# Antibody Fv variants against a Bacillota AraC family transcriptional regulator

The binder covers a surface of this AraC family regulator formed by an N-terminal strand, the following helix, and a loop whose aromatic residues are flanked by acidic ones. All structures and outcomes here come from computation, not experiment.

Target sequence: MERVVSFYVDCRAPEEVAWNLMRSWVTQNITDYKARRYIGCAPKGHHPDGDEHHSNEDIGSHEYMAQMFIFEDEGKNDTFFNADICEAPVGLFLVGDVVMNEFNDDGTIDIGTSMQKAYGVMAECLKDMGDYEFELKERPYFEEHIFSNEWFNGKGDLAGFKLWLPIRKI

Starting Fv: VH: EVKLLESGPGLVQPSQTLSLTCTVSGFSSKRYLDSWVRQPPGKGLEWIAAISYKGKTFYNSALKSRLSINRDTSKSQVFLKMNSLQTEDTAIYFCTRADFSDKFDYWGPGTMVTVSS VL: DIQMTQSPPSLSASLGDKVTITCQASQDIFVDLAWYQQKPGKAPRQLIRYADKLMLGTPSRFSGSGSGRDFSFSISNVASEDIASYYCLQALNLFTFGAGTKLEIK

Predicted starting complex, target first:
């Protein structure tokens, strides 16, 4: 019963396209869109203990999916062809906050470094748990976006950011 | 390589029902949208209807009451039905596929439909 | 329903010119706009997706720009093989083609 609306984009800088398509759709089709959960994934993406950063403009085209959890009945009268209703990610995840206090030289947030630090903290947490291991080779990780209210009007930024790392019980 | 081929009656009379078939061959990703687009002689392109890989249908609002799009996935065919034909429906009818993963847009050569008594 | 207003309806250019075609949407479509080329007697071919992203195989002298409601398509260094009709397509909510622009070489 776990379903998402998904926007799949494969181009240069696909994240901005995917999330803006999502915004257009949810504001027209979902009553409580500000209260929903939003996750993103690069399906053939990078390891979060990362060798590369998706926001670097020198990176070529890549795939991205922006997803939002929906109820079973939602999306019936949708006229957006880009909106794909599919199964939500299944299985166990370790979910951690990404502390966005790492900055590039121009004062913007360094998301890549912030994610690497969150991964490190979560990996130590997993070791302390003792009976779980990461499944990063078998399942993709996800980013949860917590948008400010202003973002839904085309202005504002993320209010929060979480990393979803796939795990299994040993 | 995806290939599309339209087939249809060529000449039909006003008030009759148009039936068109698009046959798709070749490899495509799992995520696609098949559309019918028409072009009256000497005029521009007009999108008519579409059906997604999951069977969701979309119709041009002005034509919707006369249209039905369906598919037979086992035969890789897409069908368009248009009722109550008028001479203004005379056009070349194209079948086209948008392939989400490949980002390529594929078109058939089109089939001419003339509505005339 | 979203209306697309495309200008101009026709264009005459010399070889090597830069030409620009515009489309205006009746409401905000962000960047969900494509550009198509149709040579005489042929099926259309998509050149650009998401307003400014070239399809594989589209020459770099073609470009697109815009977001929201106002979009431009340009051909720099026009060549004889560019004789065609050009169409924008909005694909955010259903699908709407612009009326088209016929490019001729004088």
């Amino acid at each position: 019963m776990e379903r998402v609306v998904s926007f799949y984009v494969d181009c240069r800088a696909p994240e901005e396209v995917a999330w803006n398509l999502m915004r257009s759709w949810v504001t027209q089709n979902i009553t409580d869109y500000k209260a929903r959960r939003y996750i993103g994934c690069a399906p053939k993406g990078h390891h979060p203990d990362g060798d590369e950063h998706h926001s670097n403009e020198d990176i070529g085209s890549h795939e991205y999916m922006a997803q939002m959890f929906i109820f079973e009945d939602e999306g019936k009268n949708d006229t957006f062809f880009n909106a794909d209703i599919c199964e939500a990610p299944v299985g166990l995840f370790l979910v951690g906050d990404v502390v966005m206090n790492e900055f590039n030289d121009d004062g913007t947030i360094d998301i890549g470094t912030s994610m690497q630090k969150a991964y490190g903290v979560m990996a130590e947490c997993l070791k302390d748990m003792g009976d779980y291991e990461f499944e990063l080779k078998e399942r993709p990780y996800f980013e949860e976006h917590i948008f400010s209210n202003e973002w839904f009007n085309g202005k504002g930024d993320l209010a929060g950011f979480k990393l979803w790392l796939p795990i299994r019980k040993i | 390589e995806v290939k599309l081929l339209e087939s249809g009656p060529g000449l039909v009379q006003p008030s009759q029902t148009l039936s068109l078939t698009c046959t798709v061959s070749g490899f495509s990703s799992k995520r696609y949208l098949d559309s019918w687009v028409r072009q009256p002689p000497g005029k521009g392109l007009e999108w008519i209807a579409a059906i997604s890989y999951k069977g969701k249908t979309f119709y041009n609002s002005a034509l919707k009451s006369r249209l039905s799009i369906n598919r037979d996935t086992s035969k890789s065919q897409v069908f368009l039905k248009m009722n109550s034909l008028q001479t203004e429906d005379t056009a070349i009818y194209f079948c086209t596929r948008a392939d989400f993963s490949d980002k390529f847009d594929y078109w058939g050569p089109g089939t001419m439909v003339t509505v005339s008594s | 329903d979203i209306q697309m207003t495309q200008s101009p309806p026709s264009l005459s250019a010399s070889l090597g010119d830069k030409v620009t075609i515009t489309c205006q949407a009746s409401q905000d479509i962000f960047v969900d706009l494509a550009w198509y080329q149709q040579k005489p007697g042929k099926a259309p071919r998509q050149l650009i997706r998401y307003a400014d992203k070239l399809m594989l195989g589209t020459p770099s002298r073609f470009s697109g720009s815009g977001s929201g409601r106002d979009f431009s398509f340009s051909i720099s260094n026009v060549a004889s093989e560019d004789i065609a009709s050009y169409y924008c397509l909005q694909a955010l909510n259903l699908f709407t083609f612009g009326a088209g622009t016929k490019l001729e070489i004088k």

Numbering is sequential along each chain. Binder residues are marked VH or VL, and unmarked residues belong to the target. Each variant is compared with the parent sequence, the best design so far.

## Variant 1

Due to VH p.Leu33Ile and p.Phe58Leu with VL p.Phe30Ala and p.Leu94Ile, the predicted interaction is essentially undisturbed. The pose shifts and VL Ile94 loses a backbone hydrogen bond with Thr79. Both new VH side chains still rest on Phe81, and this conserved hydrophobic cover may explain the tolerance. The parent sequence stays.

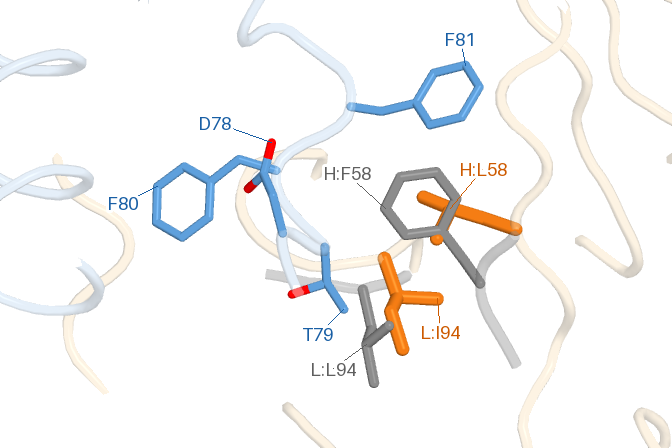
VH p.Phe58Leu and VL p.Leu94Ile near Thr79 and Phe81, with old side chains gray, new ones orange and target residues blue. Throughout, dashed lines are the polar contacts of just the one model drawn; the text counts only contacts that most of the models share.

## Variant 2

Consider VH p.Ser101Pro with VL p.Phe30Ser, p.Tyr50His and p.Phe95Met, which together greatly worsen predicted binding. No reliable pose emerges. The replaced VL rings lie against Asn20, Val9, Val17 and Phe81 in the parent sequence, so lost packing is a plausible cause.

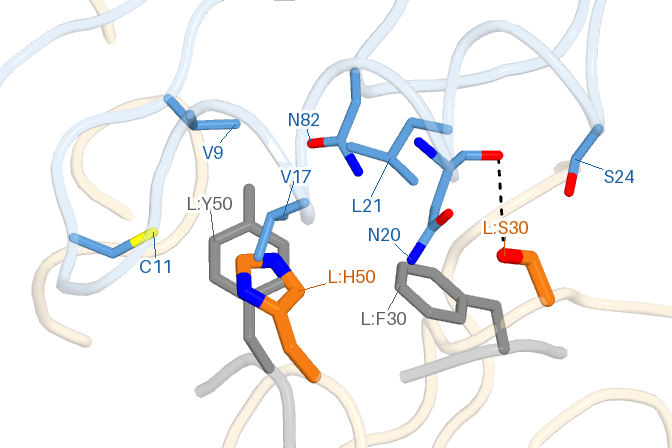
VL p.Tyr50His and p.Phe30Ser near Val9, Val17 and Asn20.

## Variant 3

With VH p.Phe100Leu and p.Lys103Gly and VL p.Lys53Arg and p.Asn93Gln in place, the binder is predicted to underperform the parent sequence. VL Arg53 trades Cys11 for Arg12 and a salt bridge to Glu16, while VL Gln93 adds a hydrogen bond to Gln28. These contacts do not explain the decline.

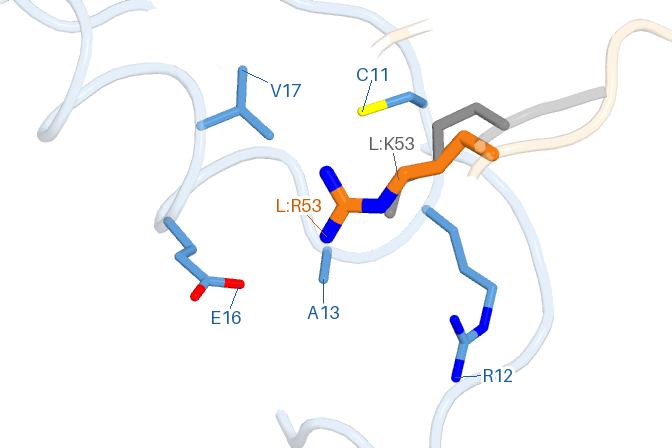
VL p.Lys53Arg near Cys11, Arg12 and Glu16.

## Variant 4

Due to VH p.Phe58Ile with VL p.Ala91Tyr and p.Leu94His, the modelled interaction is severely undermined. The Fv sits differently, and the mutated positions lose their hold on Thr79 and Phe81. Tyrosine may be too bulky for the space alanine occupies beside Phe81.

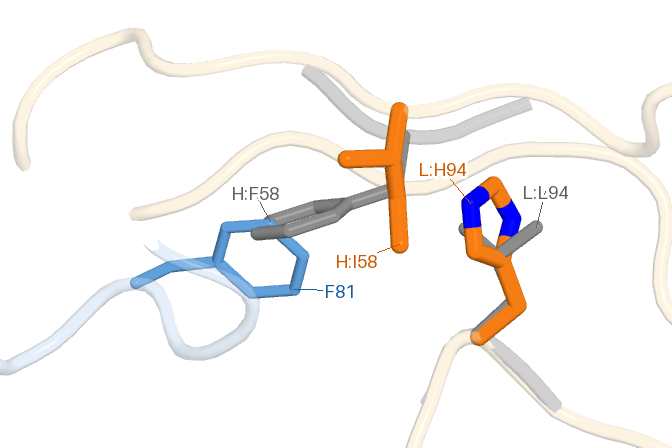
VH p.Phe58Ile and VL p.Leu94His with Phe81, the old binder overlaid on the new pose.

## Variant 5

Consider VH p.Leu33Ile, p.Phe100Val and p.Ser101Asp with VL p.Tyr50His, which sharply weaken computed binding. The complex cannot be placed confidently. Possible causes include a new negative charge near Asp10 and thinner packing on Phe81 and Val17.

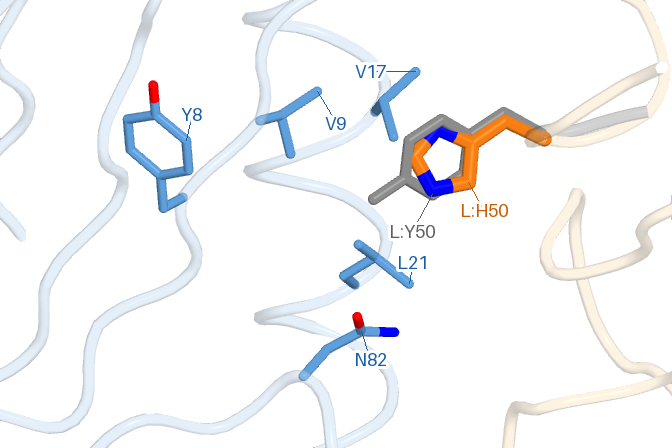
VL p.Tyr50His near Val9 and Val17, with the variant overlaid on the earlier pose.

## Variant 6

With VH p.Phe100Leu and VL p.Phe30Val, p.Asn93Lys and p.Leu94Pro in place, the binder is expected to outbind the parent sequence. The long VL Lys93 gives up Thr79 and hydrogen bonds to Gln28 while still lying on Phe80. VL Val30 keeps Asn20, but VH Leu100 leaves Phe81.

VL Pro94, which has no amide hydrogen, loses the backbone bond with Thr79, while VL Leu92 gains one with Phe81. Proline may favor this loop arrangement, though no mutation is tested alone. All four carry forward.

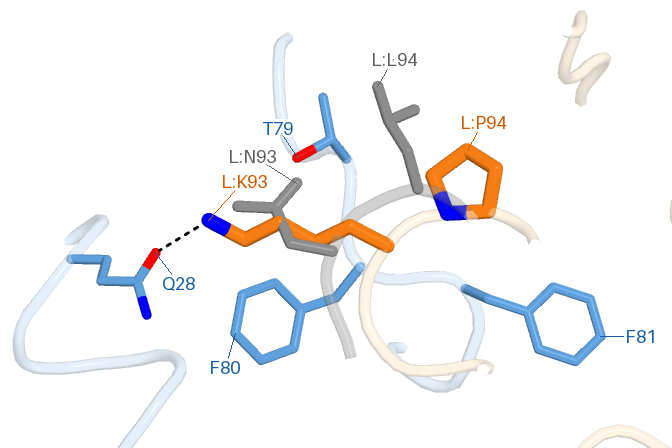
VL p.Asn93Lys and p.Leu94Pro near Gln28, Thr79, Phe80 and Phe81.

## Variant 7

Due to VH p.Lys54Tyr and p.Asp102Gln with VL p.Lys53Leu, the predicted interaction is badly undermined. VH Tyr54 bonds to the Ala83 backbone instead of Ile85 and cannot keep the Asp84 salt bridge. VL Leu53 loses a hydrogen bond to Arg12. These polar losses apparently outweigh new packing of VH Gln102 on Phe81.

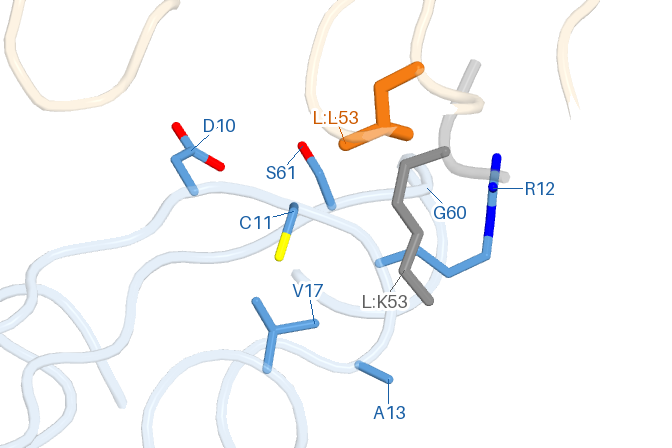
VL p.Lys53Leu near Cys11 and Arg12.

## Variant 8

Consider VH p.Ser52Lys and p.Asp102Thr with VL p.Lys53Glu, which improve predicted binding. Where serine makes no lasting contact, VH Lys52 reaches the Phe81 and Ala83 backbones and takes over the Asp84 salt bridge from VH Lys54. A long, positive side chain suits such a cluster of carbonyls and carboxylate.

VL Glu53 keeps its contacts with Cys11 and Arg12, and probably complements the arginine's charge better. VH Thr102 stays off the target. All three mutations enter the parent sequence.

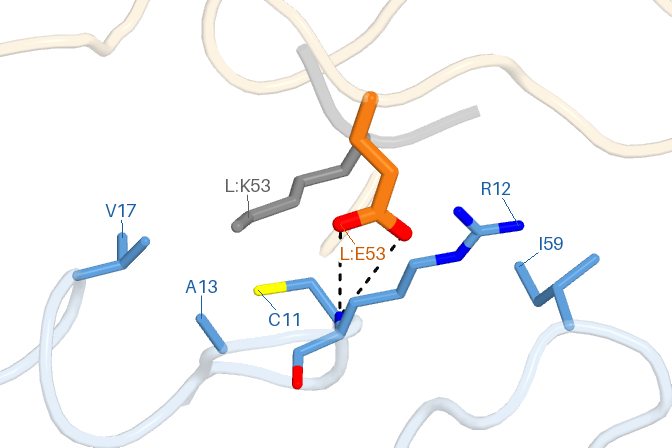
VL p.Lys53Glu near Cys11 and Arg12.

## Variant 9

With VH p.Phe58Ala and VL p.Val30Phe and p.Glu53Arg in place, the modelled binder falls far behind the parent sequence. VL Arg53 pairs with Glu16 but brings positive charge close to Arg12. The pose shifts, and VL Phe30 leaves Asn20 and Leu21, only grazing Ser24. Repulsion and poorer helix packing may both contribute.

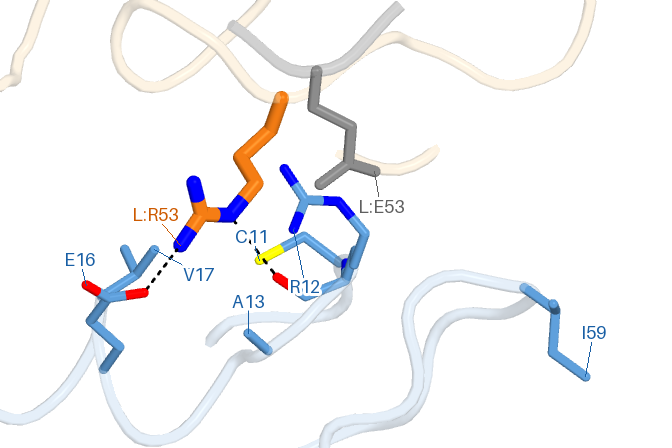
VL p.Glu53Arg near Arg12 and Glu16.

## Variant 10

Due to VH p.Lys54Arg and p.Lys103Tyr with VL p.Lys93Arg and p.Pro94Glu, the computed interaction is heavily undermined. VL Arg93 keeps the Gln28 bond, but VH positions 100 and 103 both come away from Phe81. Replacing a rigid proline with a charge beside that ring may add to the cost.

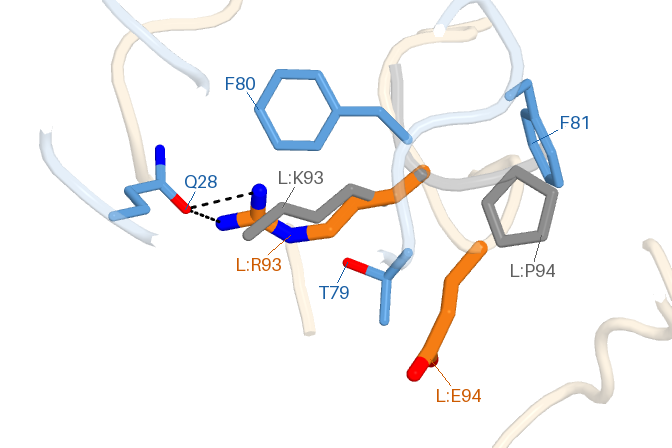
VL p.Lys93Arg and p.Pro94Glu near Gln28 and Phe81.

## Variant 11

Consider VH p.Phe104Ser with VL p.Met55Glu, p.Ala91Ser and p.Phe95Met, which strengthen predicted binding. VL Ser91 presses on Phe81, which alanine only brushes, and flexible VL Met95 preserves contact with the ring. VH Ala50 joins them, suggesting a snugger pocket.

VH Arg31 gains bonds to Tyr8 and Asp84, although VH Lys56 loses its Asp78 salt bridge. VH Ser104 and VL Glu55 make no lasting target contact, so any contribution is probably indirect. All four mutations are retained.

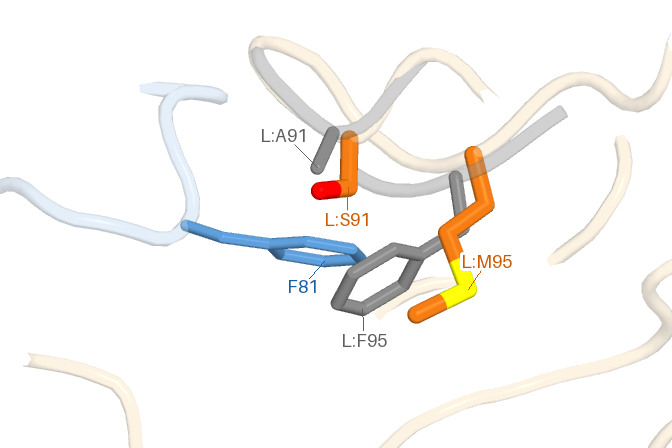
VL p.Phe95Met and p.Ala91Ser beside Phe81.

## Variant 12

With VH p.Leu33Ile and VL p.Leu92Val, p.Lys93Leu and p.Met95Tyr in place, the binder is predicted to trail the parent sequence by far. No dependable pose results. Leucine cannot reproduce the lysine's bond to Gln28, and tyrosine may crowd Phe81.

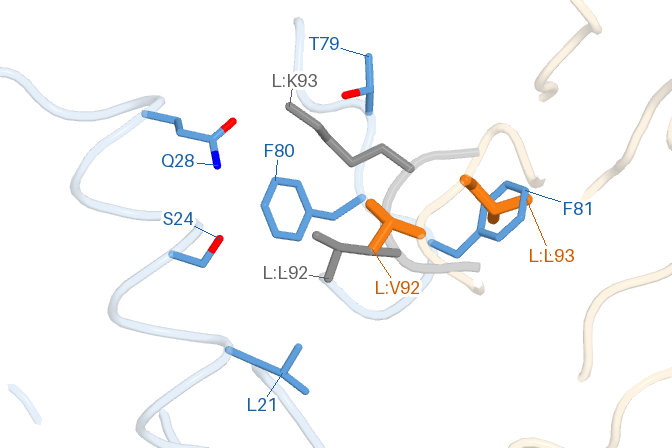
VL p.Leu92Val and p.Lys93Leu near Gln28 and Phe80, with the variant overlaid on the earlier pose.

## Variant 13

Due to VH p.Lys52Asn, p.Tyr53Phe and p.Lys56Pro with VL p.Tyr50Ser, the predicted interaction is greatly undermined. The pose is uncertain. The mutations remove groups that bond to Asp78 and Asp84, plus the ring covering Cys11 and Val17, probably weakening both patches.

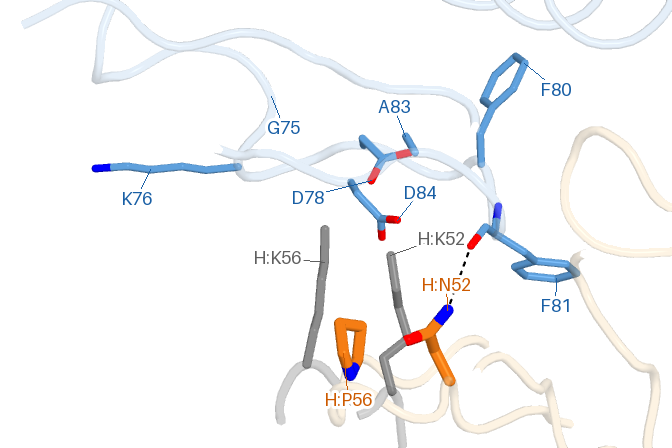
VH p.Lys52Asn and p.Lys56Pro near Asp78, Phe81 and Asp84.

## Variant 14

Consider VH p.Arg31Lys, p.Tyr53Pro and p.Ser101Thr, which worsen modelled binding. All three positions disengage, giving up contacts with Tyr8, Val9, Asp10 and Asp84. In this combination, conserving a charge or hydroxyl does not conserve its bonds.

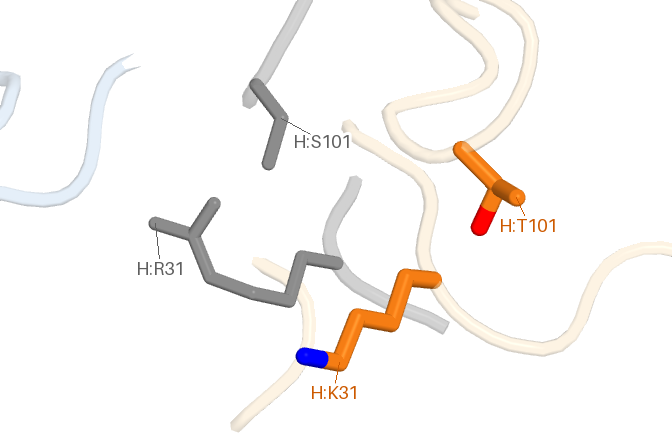
VH p.Arg31Lys and p.Ser101Thr, with the old binder overlaid on the new pose.

## Variant 15

With VH p.Arg31Tyr and VL p.Val30Gln, p.Asp32Ser and p.Arg49Asn in place, the binder is expected to fall well short of the parent sequence. VL Gln30 gains a hydrogen bond to the Asn20 backbone. That seems too little to offset the bonds to Tyr8, Asp84, Asn82 and Asp10 lost at the other mutated positions.

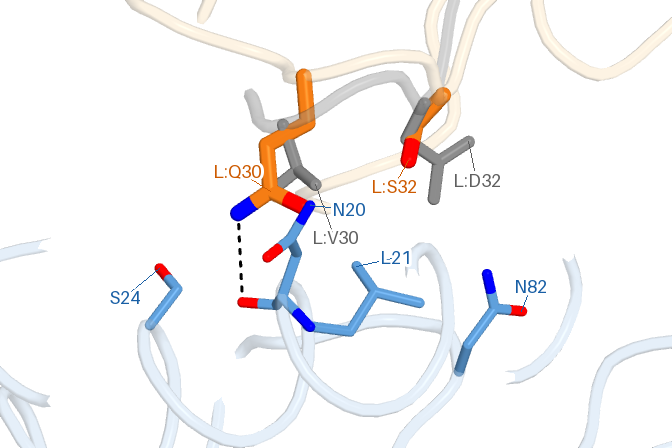
VL p.Val30Gln and p.Asp32Ser near Asn20, Leu21 and Asn82.

## Variant 16

Due to VH p.Leu33Ile and p.Lys103Gly with VL p.Val30Ile and p.Pro94Leu, the computed interaction is severely undermined. Both isoleucines keep their packing, and VL Leu94 restores the Thr79 backbone bond, but VH Gly103 loses the bond to Asn82. Adding glycine and removing proline may also loosen both CDR3 loops.

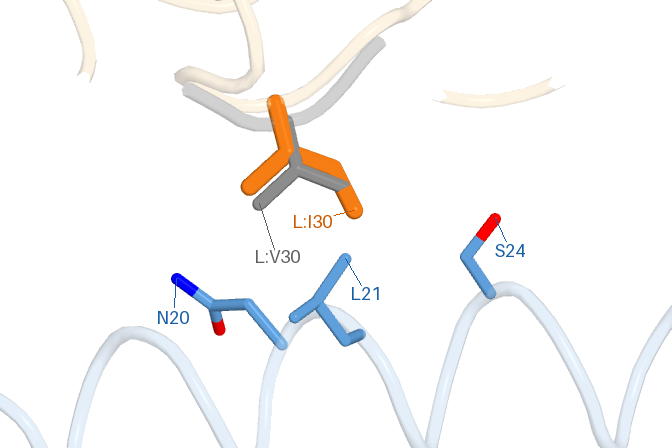
VL p.Val30Ile near Asn20, Leu21 and Ser24.

## Variant 17

Consider VH p.Tyr53Phe and p.Phe58Lys with VL p.Val30Ile and p.Asp52Lys, which tend to leave predicted binding alone. VH Phe53 touches Asp84 without the hydrogen bond, and VL Lys52 loses the Arg12 salt bridge. VH Lys58 may compensate by bonding to the Asp78 backbone while still lying against Phe81. The parent sequence stays.

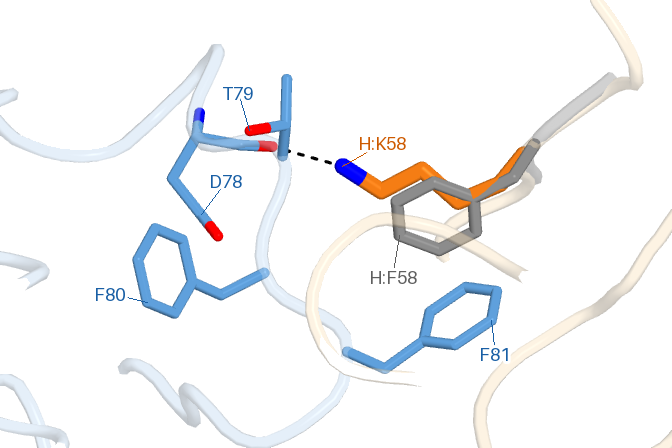
VH p.Phe58Lys near Asp78 and Phe81.

## What the predictions favor

The best design is variant 11, which also carries the mutations of variants 6 and 8. It is predicted to bind far better than the starting Fv, with a confidently modelled interface.

Final Fv: VH: EVKLLESGPGLVQPSQTLSLTCTVSGFSSKRYLDSWVRQPPGKGLEWIAAIKYKGKTFYNSALKSRLSINRDTSKSQVFLKMNSLQTEDTAIYFCTRADLSTKSDYWGPGTMVTVSS VL: DIQMTQSPPSLSASLGDKVTITCQASQDIVVDLAWYQQKPGKAPRQLIRYADELELGTPSRFSGSGSGRDFSFSISNVASEDIASYYCLQSLKPMTFGAGTKLEIK

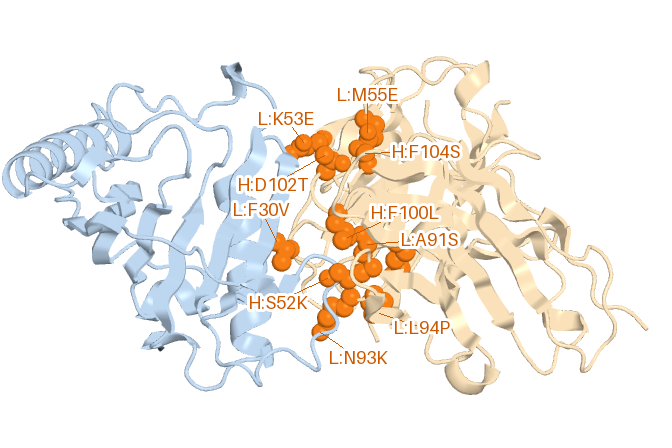
The final complex, with the target pale blue, the binder pale orange and side chains that differ from the start as orange spheres.

Because mutations always come in groups, individual preferences are inferences. The predictions favor a close, largely hydrophobic pocket around Phe81, built from VH Leu33, Ala50, Phe58 and Leu100 and from VL Ser91, Pro94 and Met95. Around it they favor long, positive donors: VH Arg31 and VH Lys52 at Asp84, VH Lys103 at Asn82, and VL Lys93 at Gln28. Along the strand and helix, they favor small, polar VH Ser101, compact VL Val30, aromatic VL Tyr50, and acidic VL Glu53 beside Arg12.

The poorer variants suggest avoiding arginine at VL 53, tyrosine at VL 91 or VL 95, glycine at VH 103, smaller replacements for VL Tyr50, and loss of the positive charges facing Asp84.